# An antibody Fv against a Paenibacillaceae HTH cro/C1-type domain-containing protein

The starting design is an antibody Fv that sits across a short loop and neighbouring helices of its target, an HTH cro/C1-type domain-containing protein from Paenibacillaceae. All structures and effects on binding are computed, not measured.

Target: MDKRILTLIGTRVREKRKERGLSQEELGEKAGFHFSYIGGVERSEKNITITNLQKIADALEVEIYELLISDNGYRTRSEKDEIIYIINQRLWTMSIRDLKKVIVFLKEIIGKKD

Starting design: VH: QVQLQESGPGLVKPSETLSLTCTVSGFSVSDGVLHWVRQAPGKGLEWLGVIFQDGGTYYNTPFTSRLTISVDTSKNQFSLKLSSVTAADTAVYYCARSHLGAFDHWGQGTLVTVSS VL: EIVLTQSPDFQSVTPKEKVTITCRASQSVGTSLHWYQQKPDQSPKLLIKHASTLESGIPSRFSGSGSGTDFTLTINSLEAEDAATYYCQQSRKSPRTFGQGTKLEIK

Structure prediction before any mutation:
Amino acid sequence: MDKRILTLIGTRVREKRKERGLSQEELGEKAGFHFSYIGGVERSEKNITITNLQKIADALEVEIYELLISDNGYRTRSEKDEIIYIINQRLWTMSIRDLKKVIVFLKEIIGKKD
Amino acid sequence: QVQLQESGPGLVKPSETLSLTCTVSGFSVSDGVLHWVRQAPGKGLEWLGVIFQDGGTYYNTPFTSRLTISVDTSKNQFSLKLSSVTAADTAVYYCARSHLGAFDHWGQGTLVTVSS
Amino acid sequence: EIVLTQSPDFQSVTPKEKVTITCRASQSVGTSLHWYQQKPDQSPKLLIKHASTLESGIPSRFSGSGSGTDFTLTINSLEAEDAATYYCQQSRKSPRTFGQGTKLEIK
Repeated sequence: MDKRILTLIGTRVREKRKERGLSQEELGEKAGFHFSYIGGVERSEKNITITNLQKIADALEVEIYELLISDNGYRTRSEKDEIIYIINQRLWTMSIRDLKKVIVFLKEIIGKKD
Repeated sequence: QVQLQESGPGLVKPSETLSLTCTVSGFSVSDGVLHWVRQAPGKGLEWLGVIFQDGGTYYNTPFTSRLTISVDTSKNQFSLKLSSVTAADTAVYYCARSHLGAFDHWGQGTLVTVSS
Repeated sequence: EIVLTQSPDFQSVTPKEKVTITCRASQSVGTSLHWYQQKPDQSPKLLIKHASTLESGIPSRFSGSGSGTDFTLTINSLEAEDAATYYCQQSRKSPRTFGQGTKLEIK
């Protein structure tokens, strides 16, 4: 059986748990699961339901999608990639009017090489 | 509309088993994190144990040999059995649900007296 | 086991005053600390969850603060119905533990 998504989920849960300084027992206490269940999820031994994954995400104070993305690409991103990500997040909050100002800024202030 | 209600005998003889049931409405016992807490007369709150959503249990250290918490999903109930009781087990017993660690719903409590 | 120590054990308070109750944990519980009110012959009632989040339906005169090992419950402008015993509780680790309680009475 292809367990790639379960391995990813298990790795992400473990990473987010350790970032918060939680033991498997402490995460289980918060999420509502016995620590052996948390251990099984982290070792990819459980075909976890989306509902149970949401409960773990809530306990970790992350969005469920953060448990479904590969950390490998994120952790190896270049400084350029990180900066572009931050800029993009800001751009999505802007009005069309203000985005047009950003275009002008990029063309007239930053992008002038001649 | 989440409600919890304790039931069981109010008087138990020493050395016998205290048995209580908590009837739950507004959610399924299989979807709850369910606890027993007690309070001796004039004393503070004492956590007894939990049954987790996956069916696992954890009992407070003094009770590990005497306490059993179990679930009956068909009746939407969970129960407490405390064996070999003494006068020190006289208390008000509460059932409670937790969400992300906080006890957000409590039963009304039932007094159990251990007396010969 | 994480021991929670409340201070004071007892306080007699004049209405309209600000009341502060503290809870100190023997080791860090992060923000996994919750406050309950218990009136005589009643079940405990959740007031503050996760150190500082007011439970729905609880008057805004109640607030909570702190993280780690030191936590505070504050009642701004005490009212007569606030006479009760107050407990902190940690959910960081099993066994779950409660503070010994703080009894507030009205002068």

Binder residues carry the prefix H: (heavy) or L: (light) and are numbered sequentially along each chain; unprefixed residues belong to the target.

In CDR-H2, H:Phe52, H:Gln53 and H:Asp54 cover the target loop from Gly32 to His34. H:Val33 in CDR-H1 touches Gly32, and H:Leu100 in CDR-H3 rests on helical Asp58 and Ala59. CDR-L3 faces Glu26 and Glu29 on an acidic helix.

## Round 1

H:F52Y, H:Q53H and L:S94Y are made together. H:Phe52 lies against Glu29 and the loop, H:Gln53 hydrogen-bonds to Lys55 and the Ala31 and Gly32 backbone, and L:Ser94 hydrogen-bonds to Glu29. The combination is predicted to diminish binding sharply. No reliable pose emerges; the two new rings may disrupt polar contacts, but no substitution can be singled out.

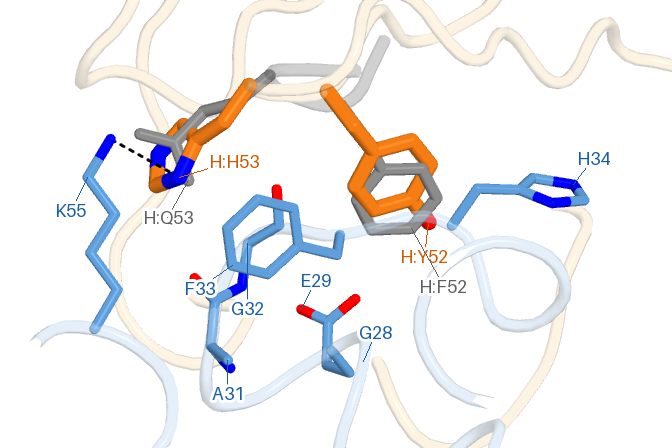
H:Q53H and H:F52Y near Glu29, Gly32 and Lys55, with old side chains gray, new ones orange and target residues blue. Only one of the repeated predictions is pictured each time, with dashes for its possible hydrogen bonds; the text follows the consensus of the predictions, so the two can differ.

## Round 2

H:F52L replaces the ring covering the loop, and L:S94R lengthens a side chain bonded to Glu29. By the model, this variant is far less likely to bind than the starting design. Its placement is uncertain. Leucine may cover the loop poorly, or arginine may be too large despite its complementary charge.

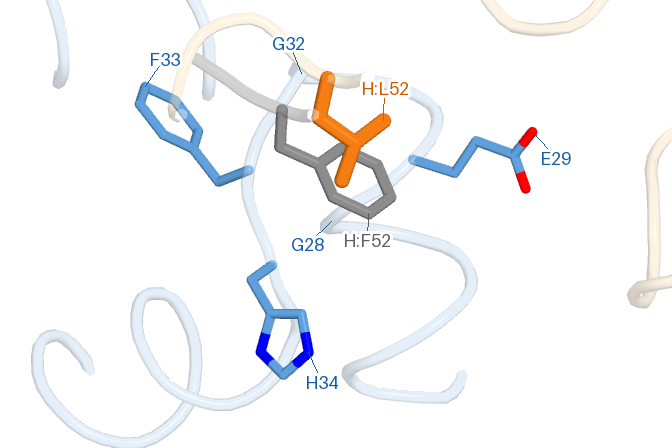
H:F52L beside Glu29, Gly32, Phe33 and His34.

## Round 3

L:S91L enlarges a serine that grazes Glu29, while L:K93N removes a lysine salt-bridged to Glu26. Predicted binding diminishes greatly, and the complex cannot be modelled with confidence. Lost charge or added bulk beside the acidic helix could be responsible.

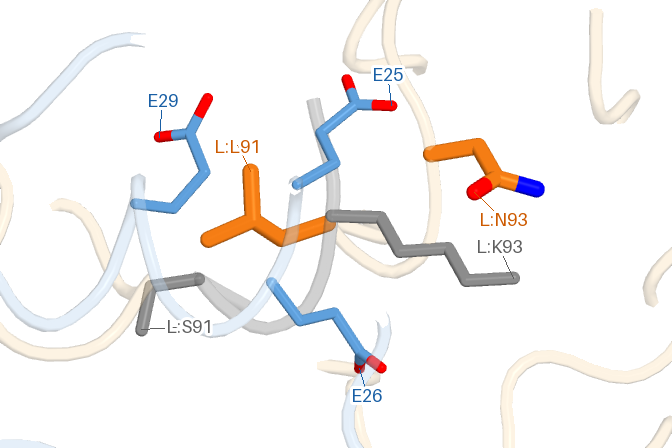
L:K93N and L:S91L with Glu25, Glu26 and Glu29.

## Round 4

H:F52L, at the loop, now accompanies L:R92T and L:R96L. L:Arg92 forms a salt bridge with Glu26, and L:Arg96 holds both the carboxylate and the backbone of Glu29. The model makes binding much less likely and offers no dependable pose. Removing two positive charges opposite glutamates is a plausible cause, although the lost ring may also count.

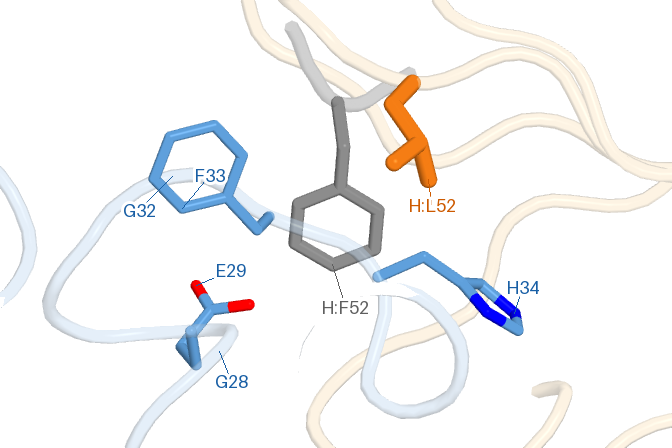
H:F52L against Glu29 and the Gly32–His34 loop.

## Round 5

L:K93Y alone exchanges the lysine paired with Glu26 for a neutral aromatic residue. This single substitution is predicted to diminish binding severely. With no trustworthy pose, the reason is an inference: the position seems to prefer a flexible, positive side chain.

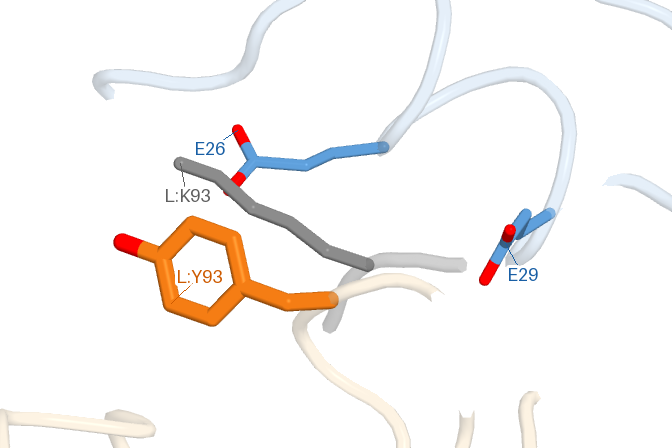
L:K93Y near Glu26 and Glu29.

## Round 6

H:D54L, L:R92L and L:S94G replace three polar residues. H:Asp54 hydrogen-bonds to the His34 backbone and touches Phe33 and Tyr37; the other two engage Glu26 and Glu29, respectively. Binding is far less likely, by the model, and the geometry is unresolved. None of the new side chains can hydrogen-bond, which probably costs anchors on both chains.

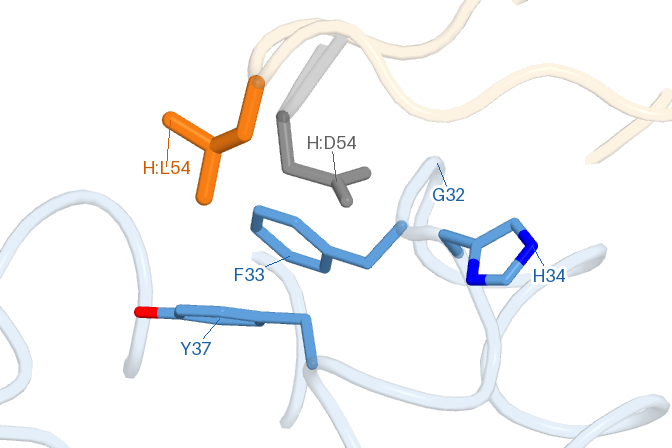
H:D54L beside Phe33, His34 and Tyr37.

## Round 7

L:S91N, L:S94T and L:R96G alter a glancing contact, a hydrogen bond and a salt bridge, all with Glu29. Together they are predicted to diminish binding strongly, leaving no clear pose. Glycine cannot reproduce the arginine's grip, though the serine substitutions may contribute too.

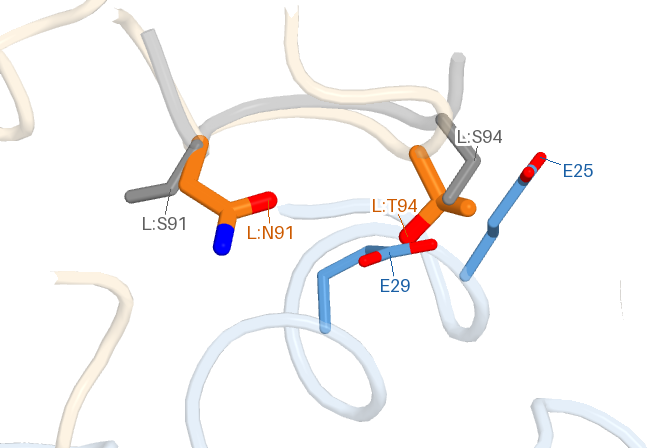
L:S94T and L:S91N near Glu25 and Glu29, overlaid on the earlier design's pose.

## Round 8

H:L100W enlarges the residue resting on Asp58 and Ala59, and L:R92Y replaces a salt-bridge partner of Glu26. The variant is less likely to bind, by the model, though the drop is smaller than in earlier rounds. Its contacts are uncertain; either crowding or lost charge could explain the result.

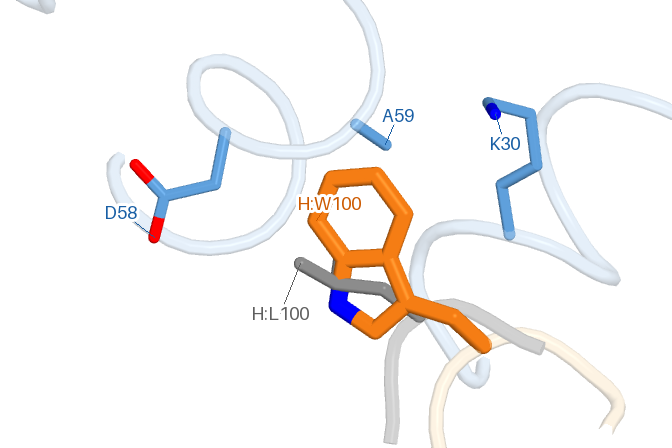
H:L100W with Lys30, Asp58 and Ala59.

## Round 9

L:R92K keeps a positive charge opposite Glu26, while L:R96V removes the one paired with Glu29. The pair diminishes predicted binding by a wide margin and yields no credible pose. Valine is the more drastic change, so the lost Glu29 salt bridge is the likelier cause.

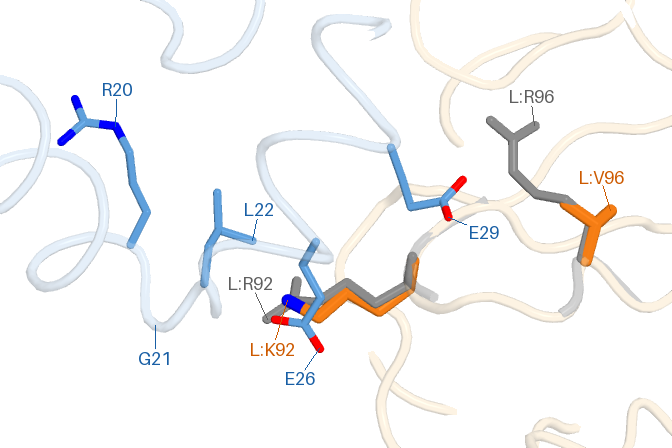
L:R92K and L:R96V near Glu26 and Glu29, superposed on the earlier design's pose.

## Round 10

H:F52R and H:D54T change the ring over the loop and the carboxylate bonded to the His34 backbone. The model rates this variant much less likely to bind, so the starting design remains the running best. No placement is convincing. Arginine may fit the loop poorly, and threonine may not reach its backbone.

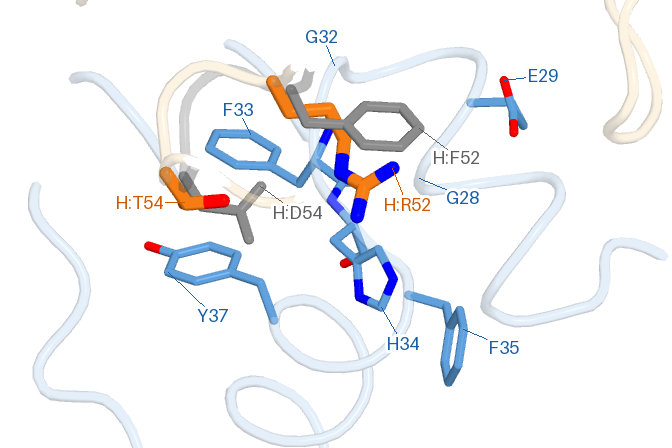
H:F52R and H:D54T near Glu29, His34 and Tyr37, laid onto the earlier design's pose.

## Round 11

H:F52Y, now alone, adds a hydroxyl to the ring contacting Glu29, Gly32, Phe33 and His34. It is predicted to boost binding and enters the running best. H:Tyr52 keeps those contacts and adds a hydrogen bond to Glu29, which probably explains the gain. The loss in round 1 therefore seems to involve H:Q53H, L:S94Y or both.

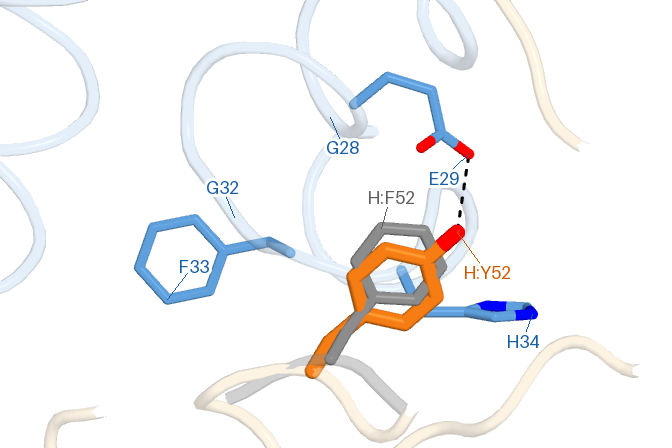
H:F52Y beside Glu29, Gly32, Phe33 and His34.

## Round 12

H:L100D and L:R92K are added to the H:Tyr52 design, in which H:Leu100 touches Lys30 and Ala59 and L:Arg92 pairs with Glu26. Binding becomes more likely, by the model, and both substitutions carry forward.

H:Asp100 forms a salt bridge with Lys30, and L:Lys92 preserves the one with Glu26. Backbone hydrogen bonds appear from H:Thr57 to His34 and from L:Ser94 to Glu25. H:Gln53 settles against Gly32 but loses its side-chain bonds to the Ala31 and Gly32 backbone. The gain may reflect the new charge pair or this wider adjustment, and neither substitution is isolated.

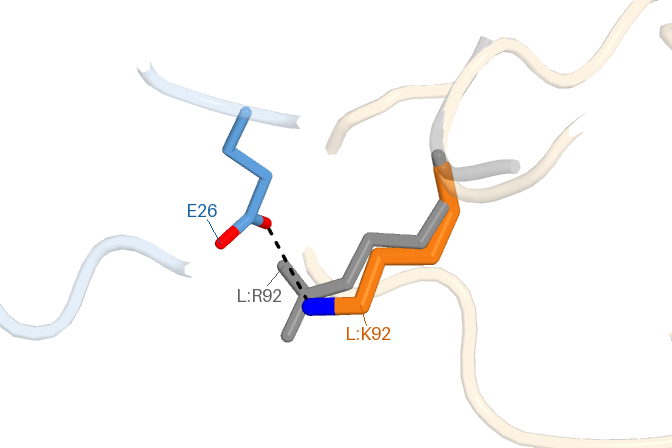
L:R92K facing Glu26, with the old binder laid onto the new pose.

## Round 13

This round combines H:Q53L, H:Y58H and the reversion H:D100L. H:Gln53 lies on Gly32 and Phe33 and hydrogen-bonds to Lys55, H:Tyr58 has no persistent target contact, and H:Asp100 pairs with Lys30. The set is predicted to boost binding and becomes the running best.

H:Leu53 keeps the main-chain hydrogen bond with Gly32 and nestles against Gly32, Phe33 and Lys55. H:Leu100 spans Lys30, Asp58 and Ala59, while H:His58 makes no lasting contact. L:Ser94 and L:Arg96 gain hydrogen bonds to Glu29, whereas the two new backbone bonds from round 12 and a salt bridge from H:Asp31 to Lys55 disappear. Nonpolar packing may outweigh these losses, but the credit belongs to the set.

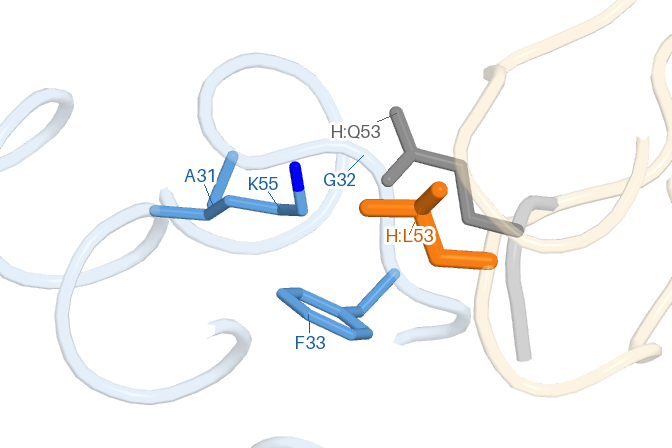
H:Q53L among Ala31, Gly32, Phe33 and Lys55.

## Round 14

H:L53H replaces the leucine against Gly32, Phe33 and Lys55, and L:K92R restores arginine opposite Glu26. By the model, the result is less likely to bind than the running best, and it is not kept. Both positions retain their partners, so the contacts do not explain the decline.

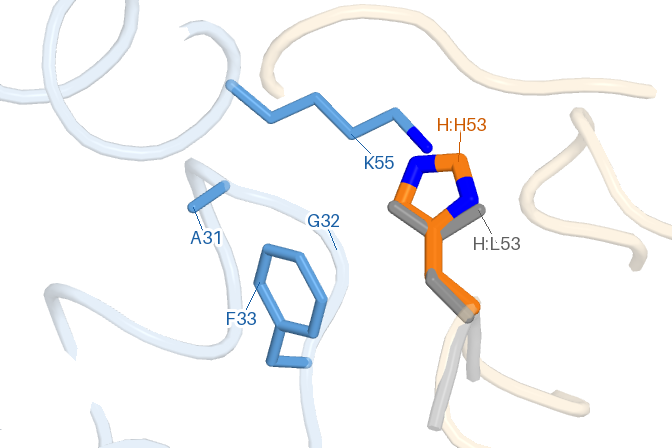
H:L53H near Gly32, Phe33 and Lys55.

## Round 15

H:D54E lengthens the side chain bonded to the His34 backbone, and L:K92H replaces the lysine paired with Glu26. The pair is predicted to diminish binding, leaving the running best unchanged. H:Glu54 keeps the aspartate's contacts, but H:His92 offers Glu26 a hydrogen bond in place of a salt bridge. Histidine is mostly neutral, so lost charge is a likely reason, although the longer acid may also matter.

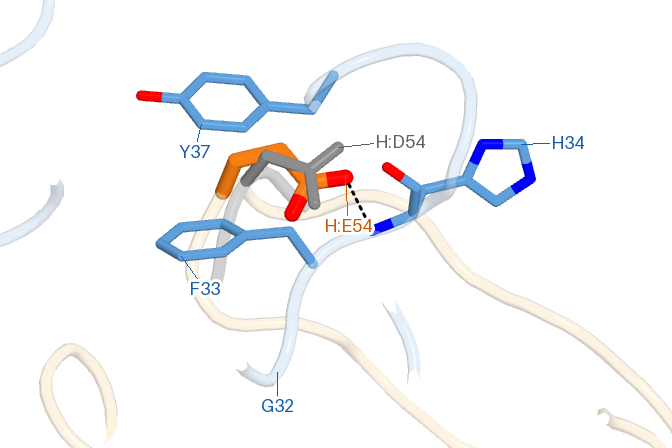
H:D54E beside Phe33, His34 and Tyr37.

## The final design and what the target favors

The best design overall comes from round 13 and carries H:F52Y, H:Q53L, H:Y58H and L:R92K. Its interface is modelled with confidence, and it is predicted to be far more likely to bind than the starting design.

Final design: VH: QVQLQESGPGLVKPSETLSLTCTVSGFSVSDGVLHWVRQAPGKGLEWLGVIYLDGGTHYNTPFTSRLTISVDTSKNQFSLKLSSVTAADTAVYYCARSHLGAFDHWGQGTLVTVSS VL: EIVLTQSPDFQSVTPKEKVTITCRASQSVGTSLHWYQQKPDQSPKLLIKHASTLESGIPSRFSGSGSGTDFTLTINSLEAEDAATYYCQQSKKSPRTFGQGTKLEIK

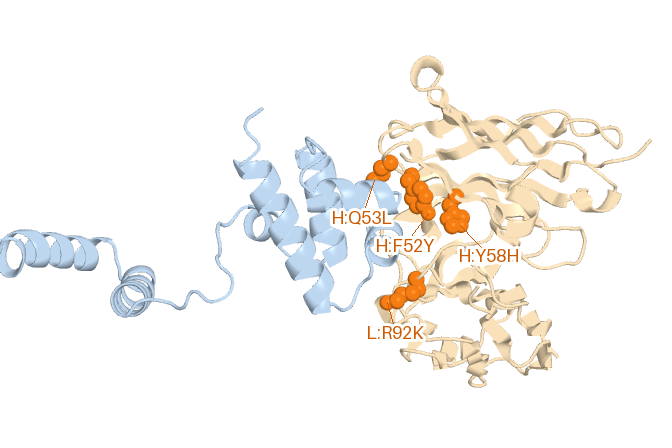
The final complex, with the target pale blue, the binder pale orange and side chains that differ from the start as orange spheres.

At the Gly32–His34 loop, the predictions favor an aromatic ring that also hydrogen-bonds to Glu29 (H:Tyr52), a nonpolar neighbour whose backbone bonds to Gly32 (H:Leu53), and a short acid reaching the His34 backbone (H:Asp54). Only the tyrosine's benefit is isolated. Near Lys30, both H:Leu100 and H:Asp100 appear in improved designs.

Along the acidic helix, they favor positive side chains and a small hydrogen-bond donor: L:Lys92 and L:Lys93 at Glu26, and L:Arg96 and L:Ser94 at Glu29. They disfavor neutralizing these basic positions, replacing the serine, removing the ring at H:52 or placing tryptophan at H:100, although all of this evidence except L:K93Y comes from combined substitutions.